# Editing a nanobody against an HNH nuclease domain

Hydrophobic side chains sit among charged ones at this site: leucines, an isoleucine and a tyrosine lie alongside arginines, lysines and acidic residues, across helices and a loop. A binder has to cover the nonpolar surface while accommodating the charges around it. The target is an HNH nuclease domain-containing protein from Lachnospiraceae, and the binder is a nanobody. Every structure and outcome here is a computational prediction, untested by experiment.

Target sequence: MKRRKRKENLKNLIWAKTNGICAKCGRAVEIDKRTIDHFIPKYHGGTDDIRNLIPLCKACNRAKSSRLMSIEECCPFLDEEYKIEIRKYVGRK

Starting nanobody: QVQLVESGGGSVQAGGSLRLSCAASGNTFFIASLGWFRQAPGKEREGVAALDLIEDITYYADSVKGRFTVSLDNAKNTVYLQMNSLKPEDTALYYCAATFNVREGVGVRPSDFDYWGQGTQVTVSA

Folding the sequences together gives this model.
Amino acid sequence: MKRRKRKENLKNLIWAKTNGICAKCGRAVEIDKRTIDHFIPKYHGGTDDIRNLIPLCKACNRAKSSRLMSIEECCPFLDEEYKIEIRKYVGRK
Amino acid sequence: QVQLVESGGGSVQAGGSLRLSCAASGNTFFIASLGWFRQAPGKEREGVAALDLIEDITYYADSVKGRFTVSLDNAKNTVYLQMNSLKPEDTALYYCAATFNVREGVGVRPSDFDYWGQGTQVTVSA
């Protein structure tokens, strides 16, 4: 790889969790409209652990903002294996 | 949820070479960085080399630059440390470690890594 794009590489990794759909609304999202959000926001002590990073479209990301949500409210379209890892992340204290 | 198993340690004369392997298993999708660390008797654990998997960038301690090379075999979930031109000062227990944190600037500090292997001994005789 001759050109480095950390932000784009990370976005591609996180959006592989849903194969290109928004985890909250379930709509397919064009690559340039994809965002990454923290399940537990940094404001509430969330970290950049991959388990805490959620593929959301811009509208769903804005609607969540910095609020705490349940997994089923935040990311109902995320496969169960990834929801399990979020629960492990939340319980890591 | 990630297990790391090191292998390839042993004894070698100064100037020799060894190749260490670290096999990762479990929730390897979540690994953001892999690192090699070492600890000699009576010393603190120190970073040797690390691979940032988000950017495919490698980091090396100054003491090993030009002599050690880290590489990854994705098919086997295995990271390697090729150690050339070994010196007695390289004698240590070598550890593989991993972190799920994608924070930019994760380097070779032990405190940045959460999952650790048991270590493999490298002994370099004069």

Residues are numbered sequentially along each chain, without an antibody numbering scheme.

In the starting model, the binder's CDR1 places Phe29 against target Leu13, Lys17 and Tyr82, and Phe30 against Ile50, Arg51, Tyr82 and Glu85. CDR2 faces target Arg6, Asn9 and Leu10. CDR3 runs along the target's Asp48 and Asp49 loop and also reaches Arg6. Each variant is compared with the parent sequence, the best design up to that point.

## E55D+G107Q

This variant is predicted to bind more tightly. In CDR2, the shorter Asp55 keeps the salt bridge that Glu55 makes with target Arg6 and adds a hydrogen bond to target Asn9. Position 107 in CDR3 has no lasting target contact as either glycine or glutamine. CDR3 contacts also shift: Asn101 moves from target Asp48 to Asp49, and Arg103 replaces Val102 in a backbone hydrogen bond to Arg6. Neither edit can be credited separately, and both enter the parent sequence.

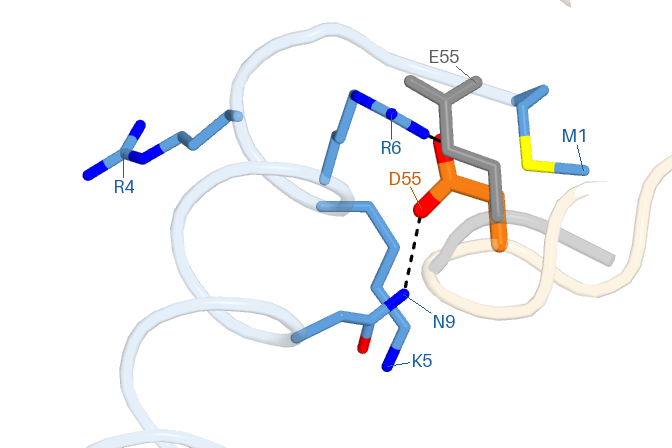
E55D with target Met1, Arg4, Lys5, Arg6 and Asn9, showing the old side chain in gray, the new one in orange and target residues in blue. Throughout, dashed lines are the polar contacts of just the one model drawn; some don't hold up in repeat predictions, and the text doesn't count them.

## I54L

Predicted binding is essentially unchanged. Like isoleucine, Leu54 in CDR2 rests against target Arg6 and Leu10 and keeps the backbone hydrogen bond to Asn9. Binder Asp55 loses its hydrogen bond to Asn9, while Asn101 gains one to target Thr47. The two hydrophobic isomers appear to serve equally well, and Ile54 stays.

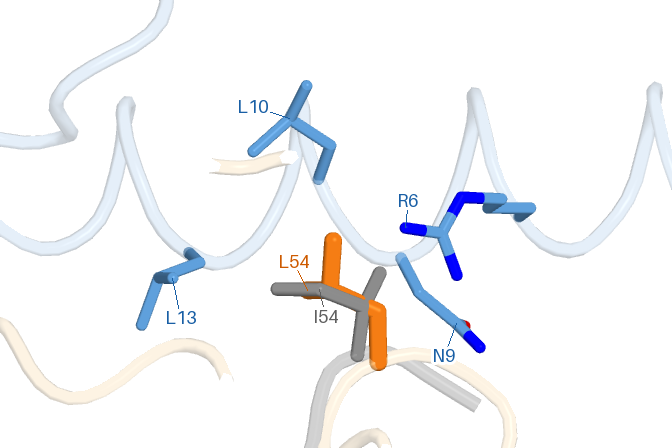
I54L beside target Arg6, Asn9, Leu10 and Leu13.

## D52E

The modelled interface deteriorates sharply. Glu52 in CDR2 still forms a salt bridge with target Arg6, and the only contact lost is between binder Asn101 and target Asp49. That hardly explains so large an effect. One possibility is that the extra methylene fits poorly, so that length matters here as well as charge.

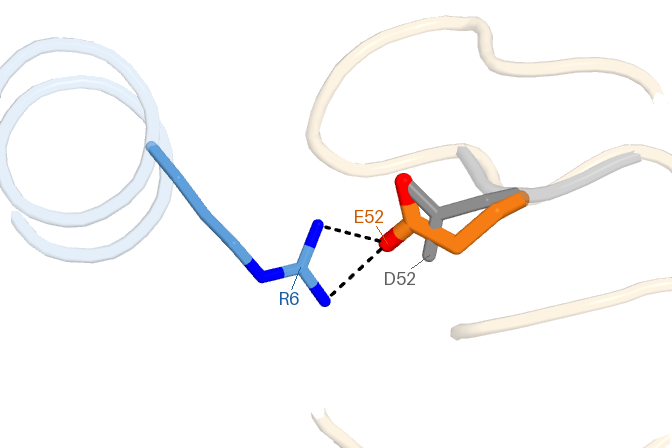
D52E next to target Arg6.

## I57W+N101Y

Together these edits are predicted to impair binding severely. Ile57 in CDR2 has no steady contact with the target, and tryptophan there only grazes target Lys2. In CDR3, Tyr101 leans on target Thr47 in place of the asparagine's contact with Asp49. A large ring may be hard to accommodate beside this loop, but either edit could be responsible.

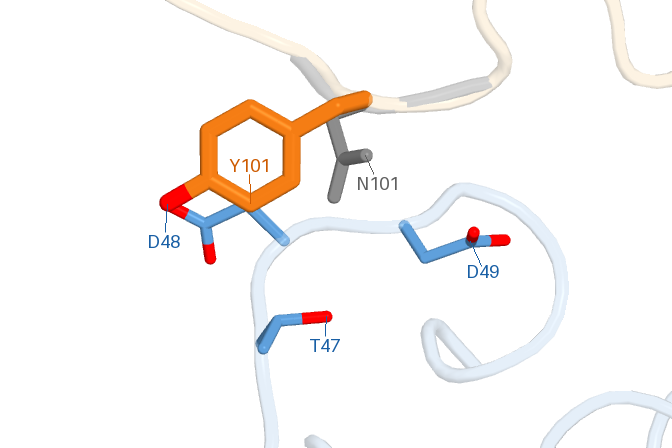
N101Y with target Thr47, Asp48 and Asp49.

## F29D

The predicted effect is strongly negative. Phe29 in CDR1 covers target Leu13, Lys17 and Tyr82, whereas with aspartate the model cannot place the binder reliably. Although a carboxylate could in principle pair with Lys17, it is a poor substitute for a ring lying on leucine, tyrosine and the lysine's hydrocarbon stem. Losing that packing is the likely cause.

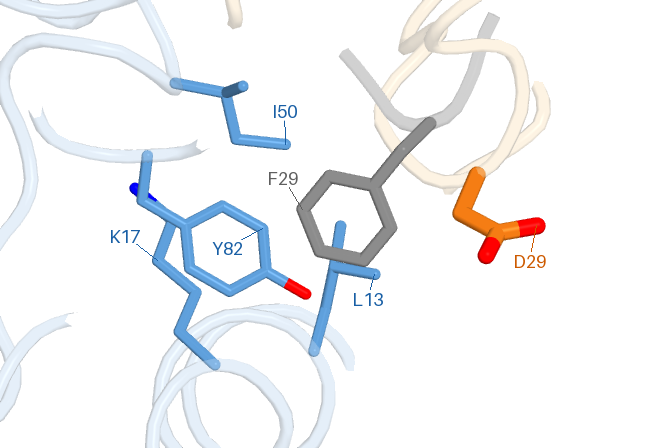
F29D among target Leu13, Lys17, Ile50 and Tyr82.

## I57R

This edit is predicted to improve binding. Where Ile57 makes no regular contact, Arg57 brings a positive charge close to target Arg6, and binder Asp55 loses its hydrogen bond to Asn9. Both changes would ordinarily look unfavorable, so the contacts do not explain the gain. Arg57 joins the parent sequence.

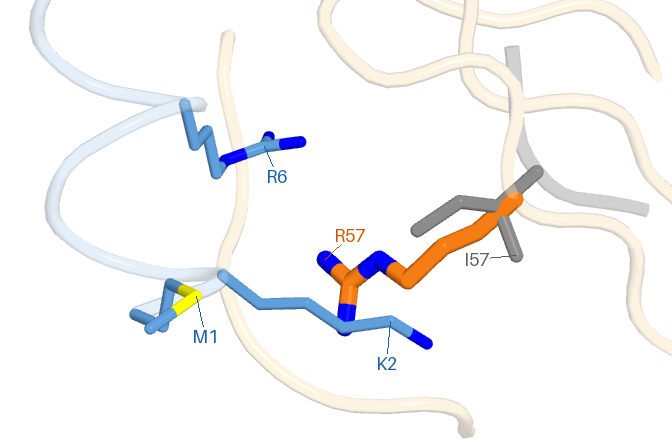
I57R near target Met1, Lys2 and Arg6.

## D52G+I54L

The variant is predicted to bind more weakly. Gly52 gives up the salt bridge to target Arg6, and binder Arg57 no longer lies close to that residue. Leu54 preserves the isoleucine's contacts, which in this parent sequence include Arg6, Asn9 and Leu10. Because I54L alone was neutral in an earlier background, removing Asp52 is the more probable cause.

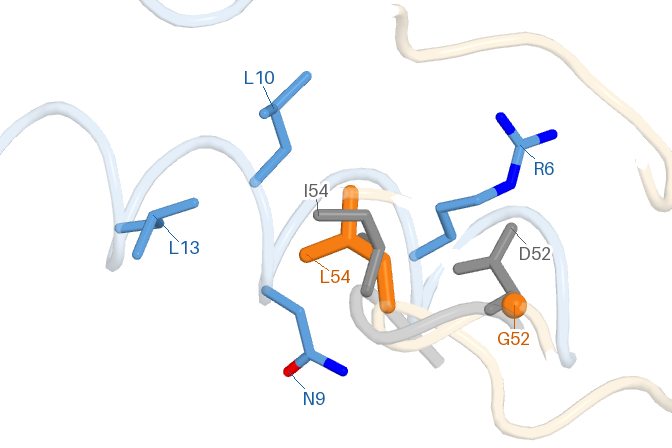
D52G+I54L with target Arg6, Asn9, Leu10 and Leu13.

## F29P

Proline here is predicted to weaken binding greatly. The phenylalanine's contacts with target Leu13, Lys17 and Tyr82 all disappear, as does the one between binder Asn101 and target Asp49. Proline is nonpolar, but it has little reach and constrains the backbone. This patch seems to need a side chain that extends across it.

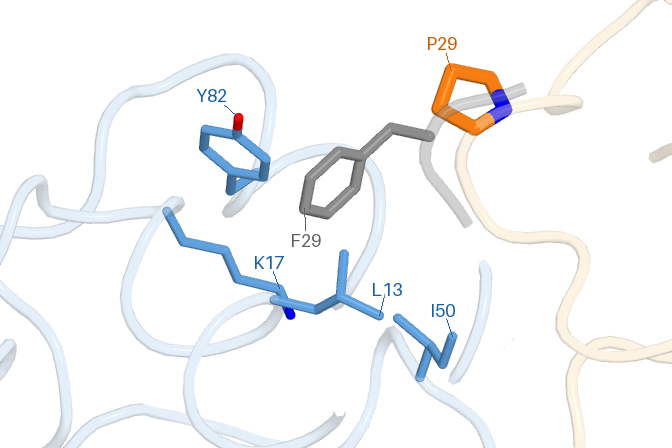
F29P beside target Leu13, Lys17, Ile50 and Tyr82.

## F100D

With this CDR3 edit, the modelled interface deteriorates drastically. Phe100 lays its side chain against target Arg51 and makes a backbone-to-backbone hydrogen bond with Ile50. The aspartate variant has no dependable binding pose. An acid might seem a natural partner for arginine, but the ring probably offers a broad packing surface that charge cannot replace.

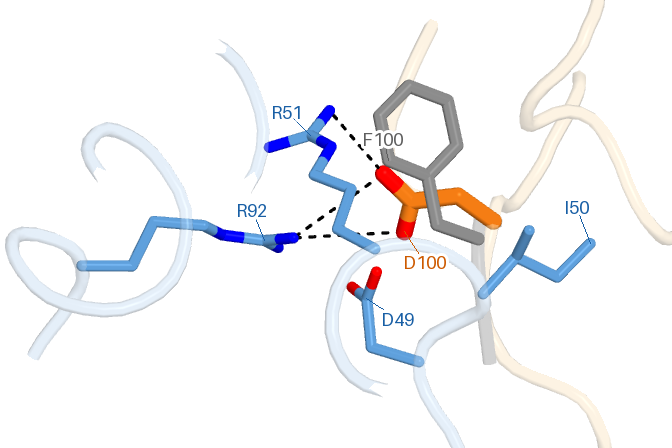
F100D with target Asp49, Ile50, Arg51 and Arg92.

## R103W+Y115W

These two CDR3 edits have a large negative predicted effect. Trp103 retains the backbone hydrogen bond to target Arg6, while Trp115 loses the tyrosine's faint contact with target Arg51. In CDR2, Ile54 stops touching Asn9 with its packing surface, and Arg57 is no longer near Arg6. The added bulk may disturb the arrangement of the loops, though the contacts neither establish this nor separate the edits.

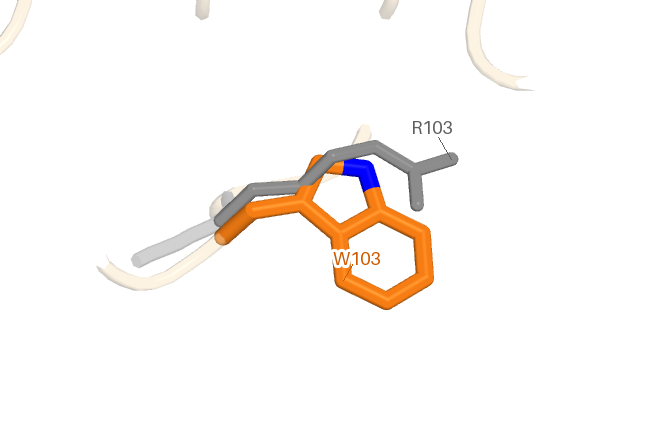
R103W, with no target residue close enough to be drawn.

## I31D

Binding is predicted to be much weaker. Residue 31 in CDR1 only brushes target Ile50, before and after the edit. The larger change is nearby: binder Phe29 loses Leu13, Lys17 and Tyr82, even as Phe100 gains contact with Ile50. This suggests that Ile31 helps hold CDR1 in a shape that presents Phe29 to the target.

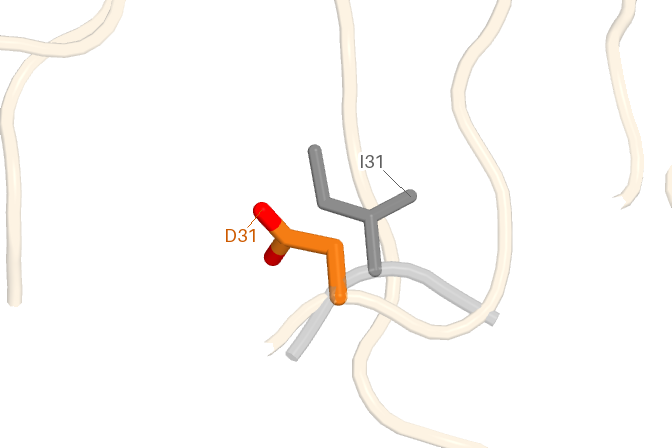
I31D, with no target residue within drawing range.

## N101K

The edit is predicted to impair binding substantially. In this parent sequence, Asn101 sits against target Asp49 and hydrogen bonds to its backbone. Lys101 makes only glancing contact with Asp48 and Asp49, and no salt bridge appears despite the opposite charges. The long side chain may simply fit this loop poorly.

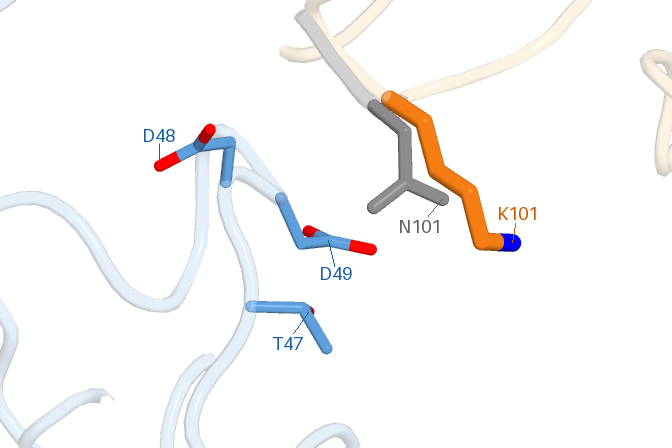
N101K beside target Thr47, Asp48 and Asp49.

## F100V

Valine is predicted to bind far more weakly. The parent's contact with target Arg51 and backbone hydrogen bond with Ile50 give way to a complex whose arrangement is uncertain. Since both a small hydrophobic residue and an acid have this effect, position 100 appears to depend on the size or flat aromatic shape of phenylalanine.

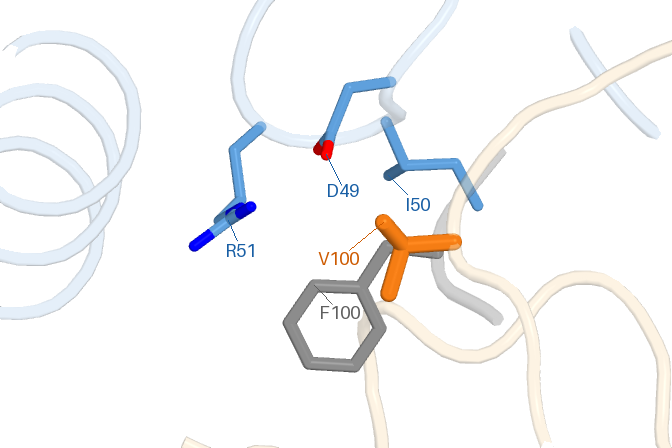
F100V near target Asp49, Ile50 and Arg51.

## N101T

The modelled interface improves. Thr101 settles against target Asp48, giving up the asparagine's contact and hydrogen bond with Asp49. That bond is evidently dispensable, so its loss alone is unlikely to explain the lysine result. A compact, polar side chain may suit the loop better than a long or bulky one. Thr101 is carried into the parent sequence.

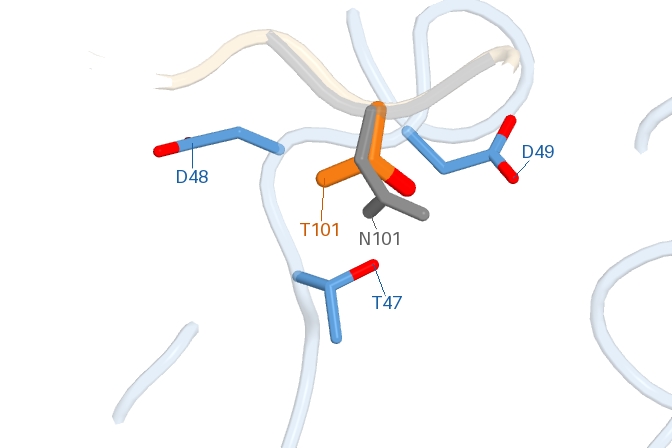
N101T with target Thr47, Asp48 and Asp49.

## F29H

The predicted effect is again strongly negative at this position. His29 keeps only a light touch on target Leu13 and loses Lys17 and Tyr82. Histidine is aromatic, but smaller and more polar than phenylalanine. Taken with aspartate and proline, it suggests that this patch needs a large, nonpolar surface.

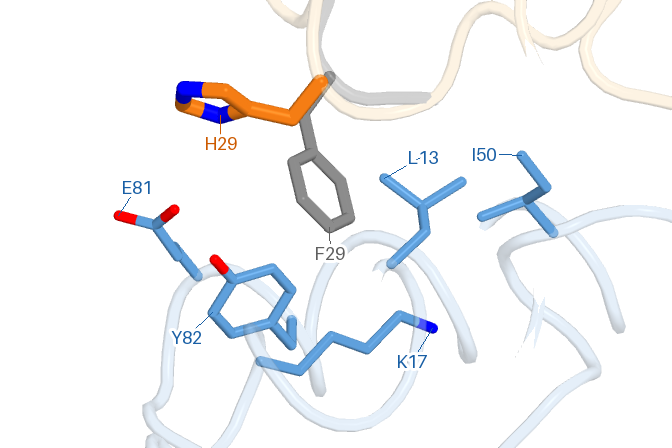
F29H among target Leu13, Lys17, Ile50, Glu81 and Tyr82.

## I31L

This conservative edit is predicted to impair binding. Leu31 has the same marginal contact with target Ile50 as isoleucine, so the contacts offer no explanation. The penalty is smaller than with aspartate, consistent with a supporting role in CDR1 that depends on both hydrophobicity and branching.

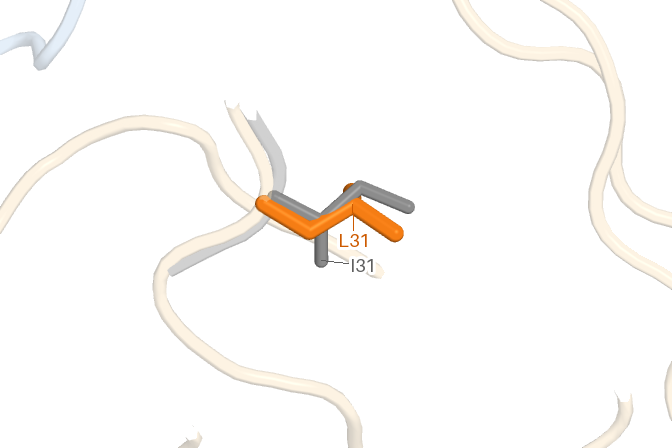
I31L, with no target residue near enough to show.

## D55A

Predicted binding stays about the same. Ala55 still touches target Arg6 but cannot form the aspartate's salt bridge, and binder Asn27 loses some contact with target Glu85. In this background, the charge at position 55 seems to contribute little, even though the model shows it paired. The parent sequence keeps Asp55.

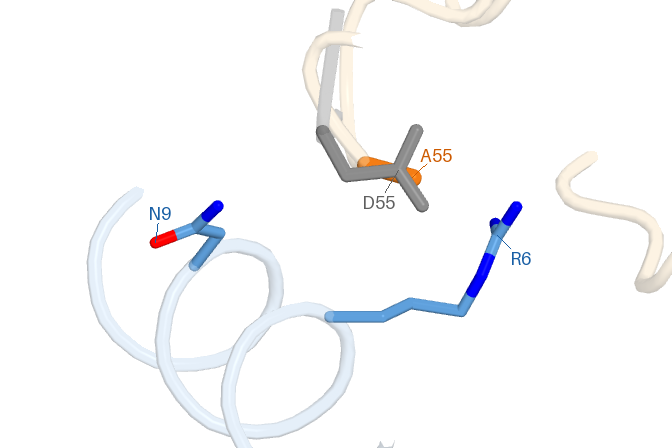
D55A beside target Arg6 and Asn9.

## D52Y+I54E

The pair is predicted to bind much more weakly. Tyr52 makes no stable target contact, so the aspartate's salt bridge to Arg6 is lost. Glu54 forms its own salt bridge with Arg6 and keeps the backbone hydrogen bond to Asn9, but no longer packs against Asn9 or Leu10. The relocated charge apparently cannot offset these losses, although each edit's share is unknown.

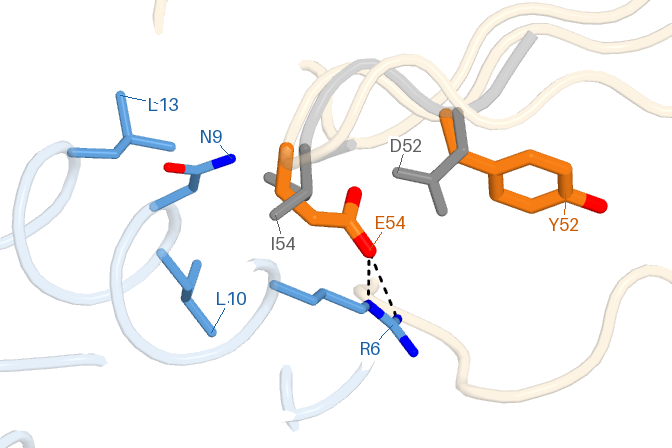
D52Y+I54E with target Arg6, Asn9, Leu10 and Leu13.

## The resulting design

The best design carries E55D+I57R+N101T+G107Q. It is predicted to bind far more tightly than the starting nanobody, and its interface is modelled with confidence.

Final sequence: QVQLVESGGGSVQAGGSLRLSCAASGNTFFIASLGWFRQAPGKEREGVAALDLIDDRTYYADSVKGRFTVSLDNAKNTVYLQMNSLKPEDTALYYCAATFTVREGVQVRPSDFDYWGQGTQVTVSA

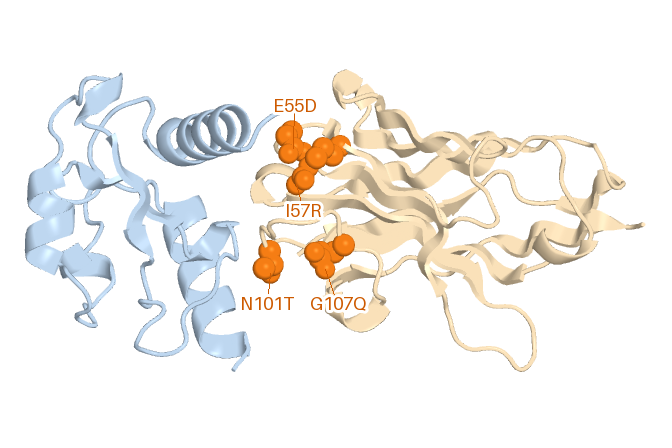
The whole final complex, with the target in pale blue, the binder in pale orange and side chains that differ from the start as orange spheres.

## What this target wants from a binder

The predictions favor large, nonpolar aromatic side chains at two binder positions: Phe29 over target Leu13, Lys17 and Tyr82, and Phe100 against target Arg51. Every replacement tried at either is heavily penalized. Ile31 is preferred despite its slight contact, probably because it supports CDR1. Binder Phe30 and Val102 also cover nonpolar target surface, but neither is tested by an edit.

Around target Arg6, the predictions favor a short acid at binder position 52 and a branched hydrophobic residue, isoleucine or leucine, at 54 to reach Leu10. Position 55 tolerates alanine as well as aspartate. Arginine is favored over isoleucine at 57, for reasons the contacts leave open. Beside target Asp48 and Asp49, compact threonine does best among the residues tried at 101.

The models argue against shrinking either tested phenylalanine, lengthening or removing Asp52, and adding charge at 31. Variants that add bulky aromatics in CDR2 or CDR3 also fare poorly, though always as paired edits. Opposite charge alone is an unreliable guide here: aspartate at 29 or 100 and lysine at 101 each replace a residue that touches a complementary target charge, yet all are predicted to impair binding severely.